How a Nanobody Meets a Strand Face and a Tryptophan Loop

The surface in question has two parts. One is a face of neighbouring strands, showing a tyrosine, acidic residues, threonines and a few greasy side chains. The other is a loop beside it, where a tryptophan and a proline sit close to two histidines. The protein is a DUF4926 domain-containing protein from Nocardia, and the binder laid over this surface is a nanobody. Every structure here is a model, and every verdict on binding is a prediction computed from such a model, not a measurement. Whether any of these designs binds in a test tube is unknown.

Target sequence: MFHEFDSVRLKRELSADTHHSWPGIPTQHLPRGARGTVVMVYHDGDTTAYEVEFVSEDGATEALLTLTQDDLETD
Starting nanobody: QVQLQESGGGLVQAGGSLRLSCVASGRISSLDFMVWFRQAPGKERKFVAAIRIGRTRYAESVKGRFTISRDNAKNTVHLQMNSLKPEDTAVYYCHSYNFLLRDDYWGKGTQVTVSS

Structure prediction before any mutation:
């Protein structure tokens, strides 16, 4: 279980895949181990999802994805 | 299975307003996005606005003029379009994506025509 502001890593590479991304944010390829920050936790019944922001070296948002615990590991 | 039905399109003069509605039949999870896209003749379908759990995002071309909102009691999403421009002329589609099941649902679209 992750919480807001946790640092997390992707368990696997994600290509441009719109089912993870907020509409209107360009989806970029992210490698396995890419680090992100949990910015929101969503609960709907027994399901928990995480909104995770991935930021480039210059501080711009590279991706804002909706992920589950199966997609993430502790950083 | 979700079905989406848009309404509220029409012909309006530039500077005017329209309010689109999209009614969903079936259950929409709080994890799902509700999205408006639009497609002008001969162009690709483009993102307009999205909402999930009170969070919203807009295309830059509509910020400050369009407002997306959700009425959970009526299972309906609205798009309030103000200060309309001829460039806003398009078929507007309601879209929902089920994050967990990876299922897309699209409405049939509603025409918005903005005259000069």

Residues are numbered straight along each chain. In the starting model, the binder's CDR1 reaches the target's Y42 and D44 with one end and W22 and P23 with F33. CDR2 crosses the middle, where R52 and R55 lie near W22 and R55 pairs with the acidic E51. CDR3 covers H19 and the strand residues T66, L67 and T68. This is the first reference. Each mutant is compared with the reference of the moment, and replaces it only if it ranks better.

What happens if a large aromatic in CDR3 becomes a proline? The substitution is F99P, and the binder's F99 lies against the target's T66, L67 and T68. The mutant ranks better and becomes the new reference. P99 touches H20 and T66, a smaller footprint, while the neighbouring L100 shifts from T47 onto T66 and T68. Since contact area shrinks at the position itself, a likelier reason is proline's stiffness, which may hold the loop in a suitable shape.

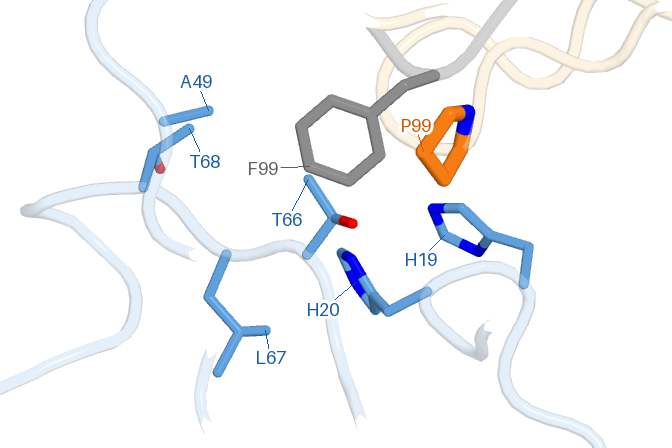
F99P, with the old side chain in gray, the new one in orange, and the target's H19, H20, A49, T66, L67 and T68 in blue. Throughout, dashed lines are the polar contacts of just the one model drawn; the text counts only contacts that most of the models share.

Can two loops be changed at once? This mutant is S30I+R57N. In CDR1, S30 hydrogen-bonds to the backbone of the target's H43; in CDR2, R57 rests on W22 and I25. The pair is predicted to strengthen binding by a large margin, and both substitutions are carried forward. I30 now sits against D44, and N57 stays on W22 and I25 while its side chain adds a hydrogen bond to the backbone of P23. That new bond is a plausible contributor, but the two changes arrive together, so neither can be given the credit.

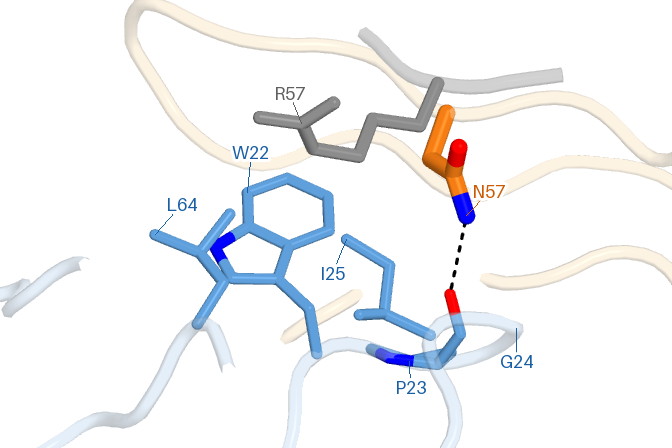
R57N beside the target's W22, P23, G24, I25 and L64.

Does the exact shape of a greasy side chain matter in CDR1? The substitution is L31I, where the binder's L31 lies against the target's Y42, D44 and A49. The mutant ranks about level with the reference, which stays as it is. I31 keeps D44 and A49, gives up Y42 and picks up T47. The two side chains are alike in size and greasiness, which probably explains why the exchange makes so little difference.

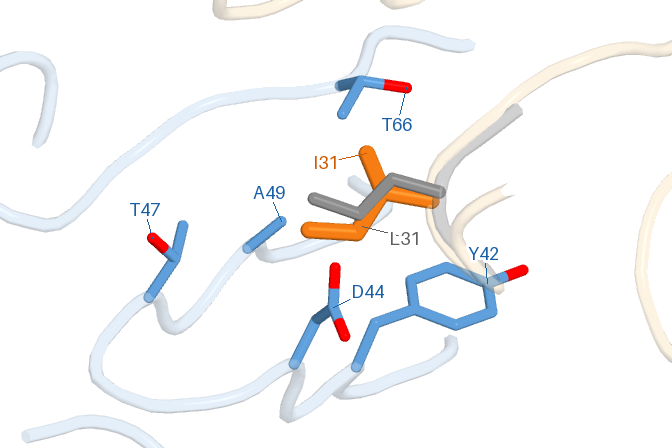
L31I near the target's Y42, D44, T47, A49 and T66.

What if two aromatics go in together? The mutant is N57Y+P99F. N57 touches W22 and I25 and bonds to the backbone of P23, while P99 rests on T66. This one ranks far worse, and the reference is kept. The model cannot settle either new side chain in a trustworthy position, so there are no new contacts to read. Both additions are much bulkier than what they replace, and crowding is a reasonable guess, though the pair leaves open which one does the harm.

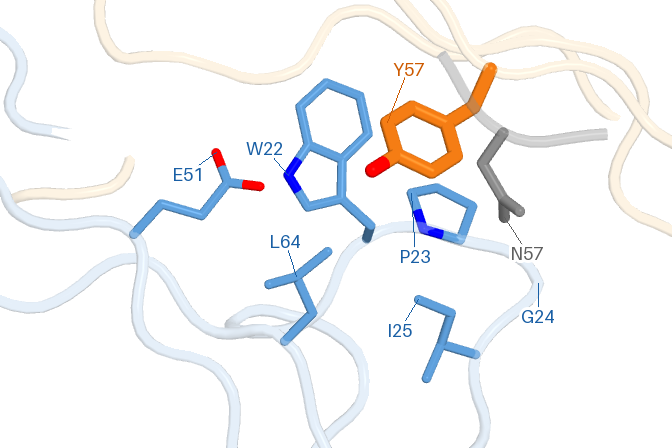
N57Y close to the target's W22, P23, G24, I25, E51 and L64.

How much rests on the arginine in the middle of CDR2? The substitution is R52T. In the reference, R52 lies against the target's W22, Y42 and T66, hydrogen-bonds to Y42 and T66, and forms a salt bridge with E51. The mutant is predicted to weaken binding severely, and is dropped. T52 keeps only W22, although the neighbouring I53 now leans on Y42. Threonine is short and uncharged, so it cannot replace the salt bridge, and that loss is the likely reason.

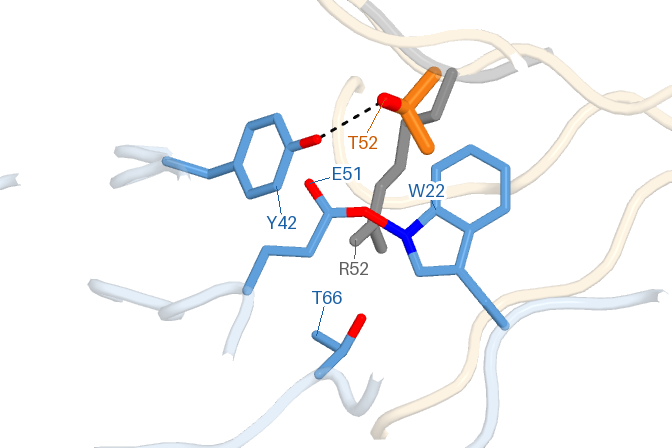
R52T facing the target's W22, Y42, E51 and T66.

Would a negative charge suit the tip of CDR1? The substitution is L31D, at the same leucine that touches Y42, D44 and A49. The mutant ranks far worse, and L31 remains. The model finds no dependable placement for D31. One likely reason is that an acidic side chain would sit near the target's own acidic D44, where like charges repel; it also gives up the greasy character that L31 and I31 share.

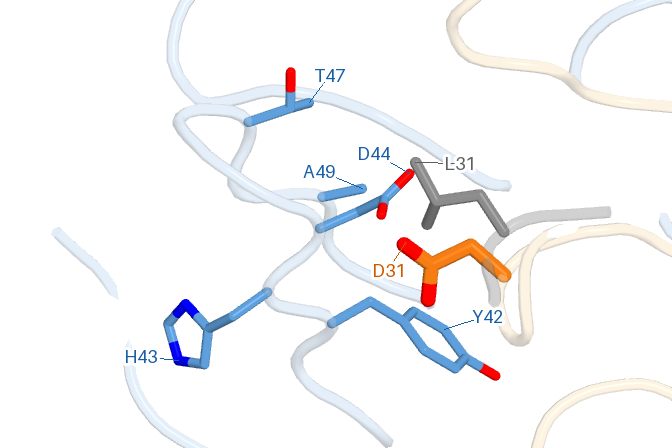
L31D, laid onto the earlier design's pose, around the target's Y42, H43, D44, T47 and A49.

Can one ring stand in for another beneath the tryptophan loop? The substitution is F33H, and the binder's F33 packs against the target's W22 and P23. Predicted binding falls steeply, so the reference keeps its phenylalanine. H33 has no position the model can vouch for. Histidine is still aromatic, but it is smaller and more polar, which probably makes it a poorer partner for this greasy pair.

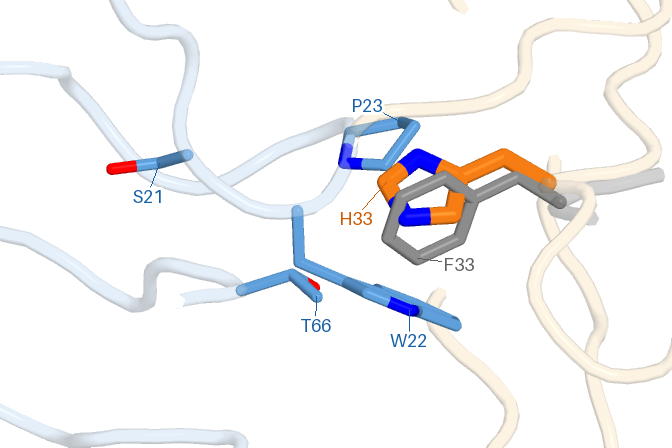
F33H by the target's S21, W22, P23 and T66.

What does a larger CDR1 side chain do alongside a trimmed CDR3 one? The mutant is I30F+Y97L. I30 touches D44, and Y97 packs on the target's H19 while its side chain bonds to that residue's backbone. The result ranks far worse and is set aside. F30 actually reaches more of the target, covering Y42, H43 and D44, and the binder's R27 gains a salt bridge with D44. L97, however, holds no lasting contact. A leucine side chain cannot form the hydrogen bond that Y97 makes, so that loss is the natural suspect, but the pairing prevents a firm verdict.

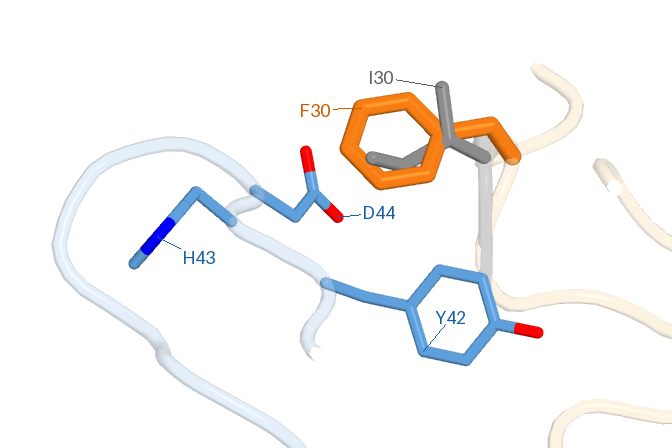
I30F over the target's Y42, H43 and D44.

Could the start of CDR1 become greasier still? The mutant is S29V+I30M. S29 hydrogen-bonds to the target's D44, and I30 sits against the same residue. This pair ranks worse, and both original residues stay. V29 still touches D44 but without the hydrogen bond, while M30 covers Y42 as well as D44. Swapping a polar side chain for a greasy one beside an acidic residue is a likely cost, although the share owed to each substitution is unknown.

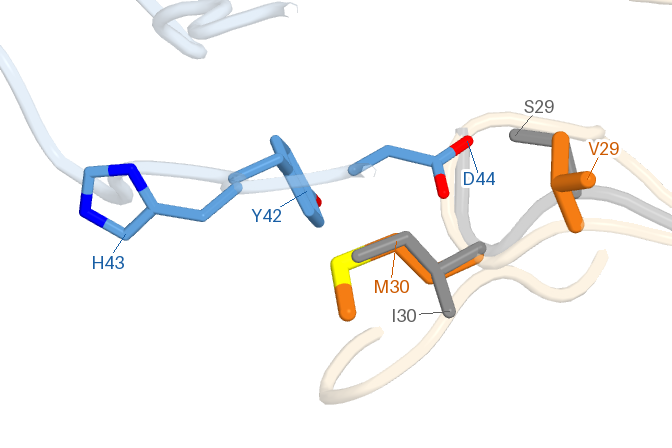
S29V and I30M at the target's Y42, H43 and D44.

Does the proline in CDR3 have a greasy substitute? The substitution is P99L, where P99 rests on the target's T66. The mutant is predicted to bind far more weakly, and the proline is retained. L99 has no reliable placement in the model. Leucine is greasy too, so greasiness alone does not seem to be what the position needs; the loss of proline's rigid ring is a better fit.

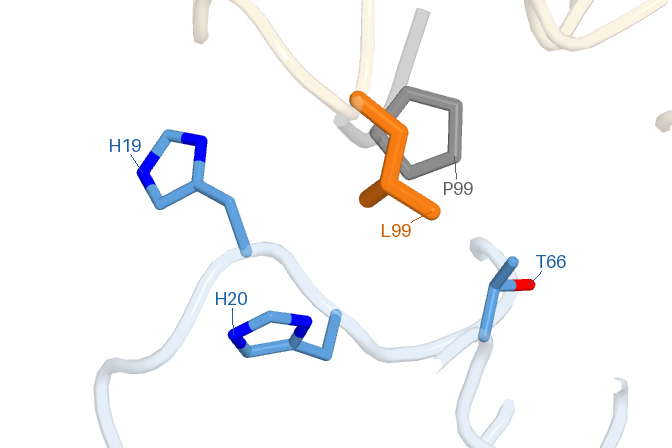
P99L with the target's H19, H20 and T66.

What if a greasy CDR2 residue becomes acidic? The substitution is I53E. In the reference, I53 meets the target's Y42 through a hydrogen bond from its own backbone. The mutant ranks better, and E53 joins the reference. Its side chain now packs on Y42, the backbone bond is no longer seen, R55 regains contact with M40, and A50 lets go of W22. These gains and losses roughly offset one another, so the contacts do not really explain the improvement.

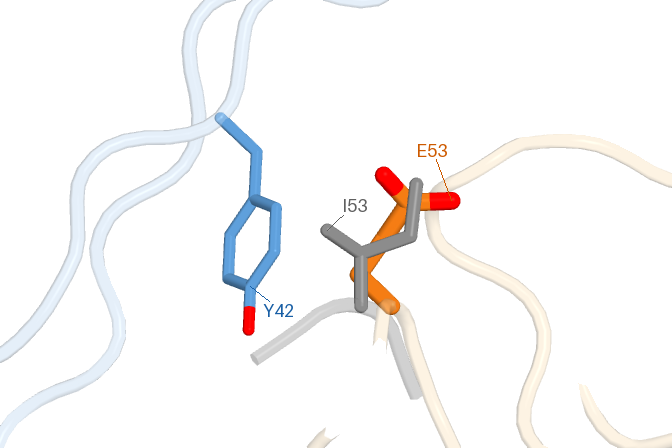
I53E against the target's Y42.

Is leucine special at the far side of CDR3? The substitution is L100I, and L100 packs on the target's T66 and T68. The mutant ranks about the same, so the reference does not change. I100 keeps both threonines and adds A49. As both side chains are greasy and similar in size, near-equivalence is unsurprising, and the extra contact brings no visible benefit.

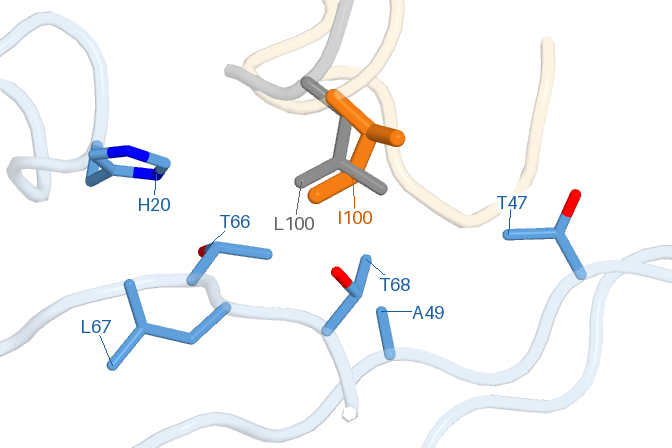
L100I among the target's H20, T47, A49, T66, L67 and T68.

What happens when a charge is reversed at the edge? The substitution is R102D, and the binder's R102 lies against the target's H19. Predicted binding is essentially unchanged, and R102 stays in place. D102 still touches H19. Nearby, P99 gains a backbone hydrogen bond to H20 and L100 reaches L67, while R52 loses its bond to Y42. The arginine's charge seems to matter little here, perhaps because it has no salt bridge to lose.

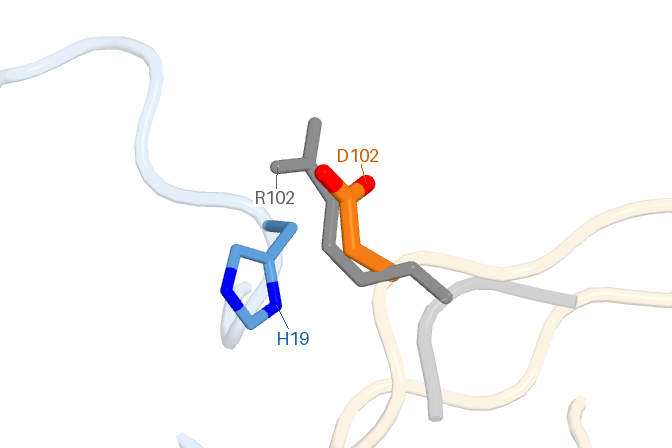
R102D next to the target's H19.

Can a long, charged side chain replace the CDR3 tyrosine? The substitution is Y97R; Y97 packs on H19 and bonds to its backbone. The mutant ranks on a par with the reference, which is left alone. R97 bonds to the backbones of both H19 and S21, P99 again gains a backbone hydrogen bond to H20, and L100 again reaches L67. Arginine, like tyrosine, can hydrogen-bond through its side chain, and this may be why the exchange is tolerated.

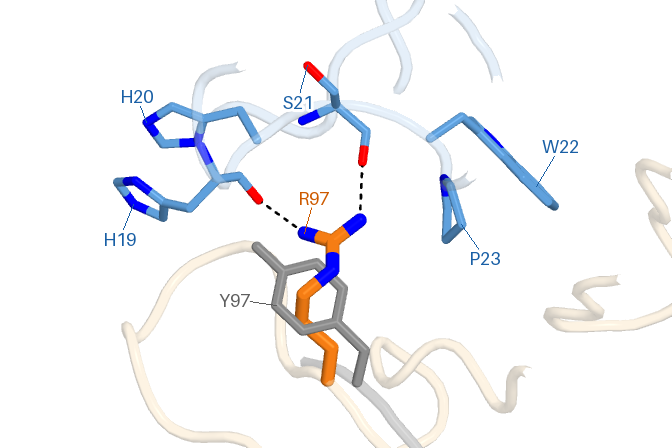
Y97R and the target's H19, H20, S21, W22 and P23.

What does phenylalanine do at position 99 when it is the only change? The substitution is P99F, replacing the proline that touches T66. The mutant ranks worse, and P99 stays. F99 covers A49, T66 and T68, but L100 loses its hold on T66 and T68. The larger ring appears to take over its neighbour's contacts instead of adding to them. The earlier N57Y+P99F pair fell further, which hints that Y57 was harmful too, though that pair was tested before E53 was in place.

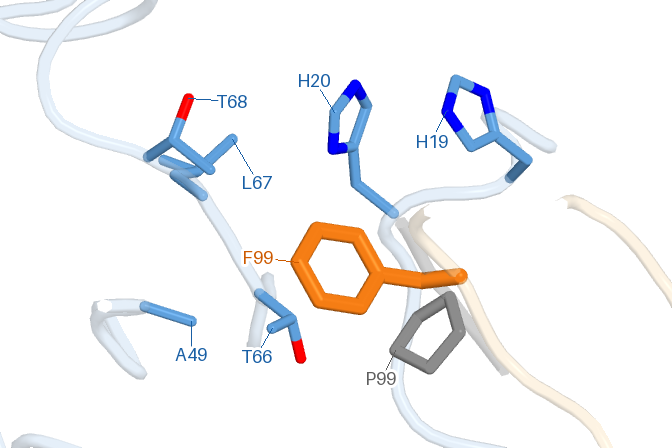
P99F among the target's H19, H20, A49, T66, L67 and T68.

Would a small, polar side chain serve there instead? The substitution is P99T, again at the residue resting on T66. It is predicted to weaken binding, and the proline is kept. T99 only grazes H20, S21 and T66. Threonine is not bulky, so crowding cannot be the whole story at this position; like the other replacements, it lacks proline's stiffness.

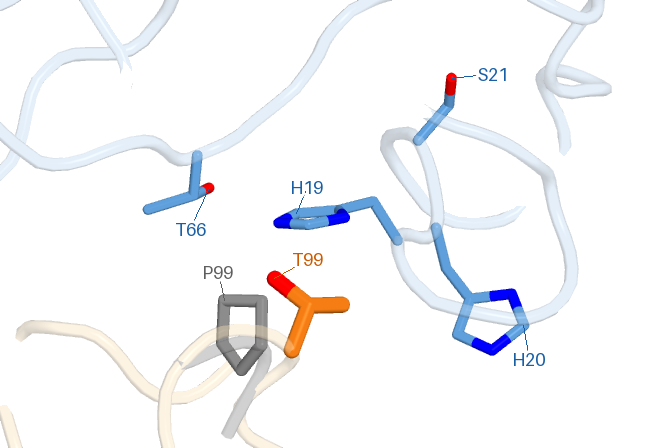
P99T near the target's H19, H20, S21 and T66.

Can an aromatic take the place of the central arginine? The substitution is R52Y. R52 packs on W22 and Y42, hydrogen-bonds to Y42 and T66, and pairs with E51. The mutant ranks far worse, leaving R52 where it was. The model gives Y52 no trustworthy position. Tyrosine can pack and hydrogen-bond, but it carries no positive charge to answer E51, the same lack that R52T showed.

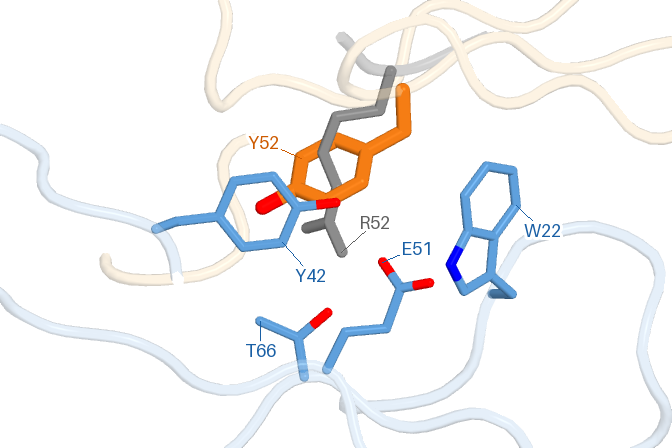
R52Y, laid onto the earlier design's pose, with the target's W22, Y42, E51 and T66.

The overall best is therefore the reference carrying F99P, S30I, R57N and I53E. It ranks far better than the starting nanobody, and its modelled interface is a confident one.

Final nanobody: QVQLQESGGGLVQAGGSLRLSCVASGRISILDFMVWFRQAPGKERKFVAAIREGRTNYAESVKGRFTISRDNAKNTVHLQMNSLKPEDTAVYYCHSYNPLLRDDYWGKGTQVTVSS

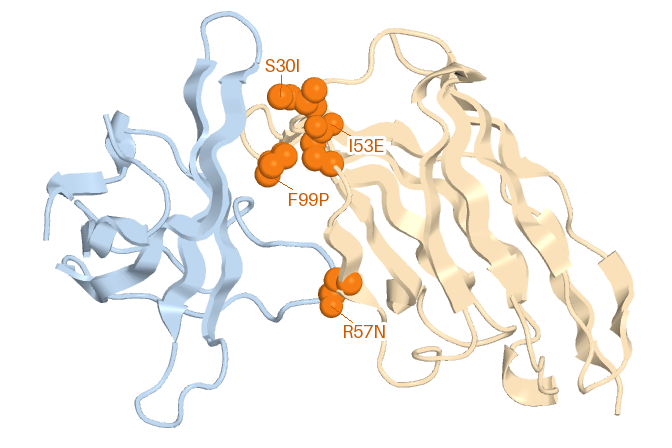
The whole final complex, with the target in pale blue, the binder in pale orange, and the side chains that differ from the start shown as orange spheres.

What, then, does this target want from a binder? The predictions favor a positive charge at the centre: R52 answers E51 while also touching W22 and Y42, and neither a short polar residue nor an aromatic replaces it. R55 makes a salt bridge to E51 as well, but it was never varied, so its importance is only presumed.

Beside the tryptophan loop, the predictions favor a greasy aromatic at position 33, against W22 and P23, and histidine is a poor stand-in. Asparagine at 57 suits the same loop, bonding to the backbone of P23, though its benefit was never separated from that of I30. A tyrosine at 57 is best treated with caution.

Near Y42 and D44, position 31 should be greasy, with leucine and isoleucine about equal, and an acidic residue there should be avoided. Keeping S29, which can hydrogen-bond to D44, looks prudent, and so does isoleucine at 30, but both rest on paired changes. Glutamate at 53 is favored for reasons the contacts leave unclear.

In CDR3, proline at 99 outranks phenylalanine, leucine and threonine, so a stiff residue seems to matter more there than a wide footprint. Position 100 accepts either leucine or isoleucine against the threonines. Around H19, position 97 tolerates tyrosine or arginine, both able to hydrogen-bond, while leucine is doubtful. Position 102 is permissive, even to a reversed charge, which makes it a reasonable place to vary when other needs arise.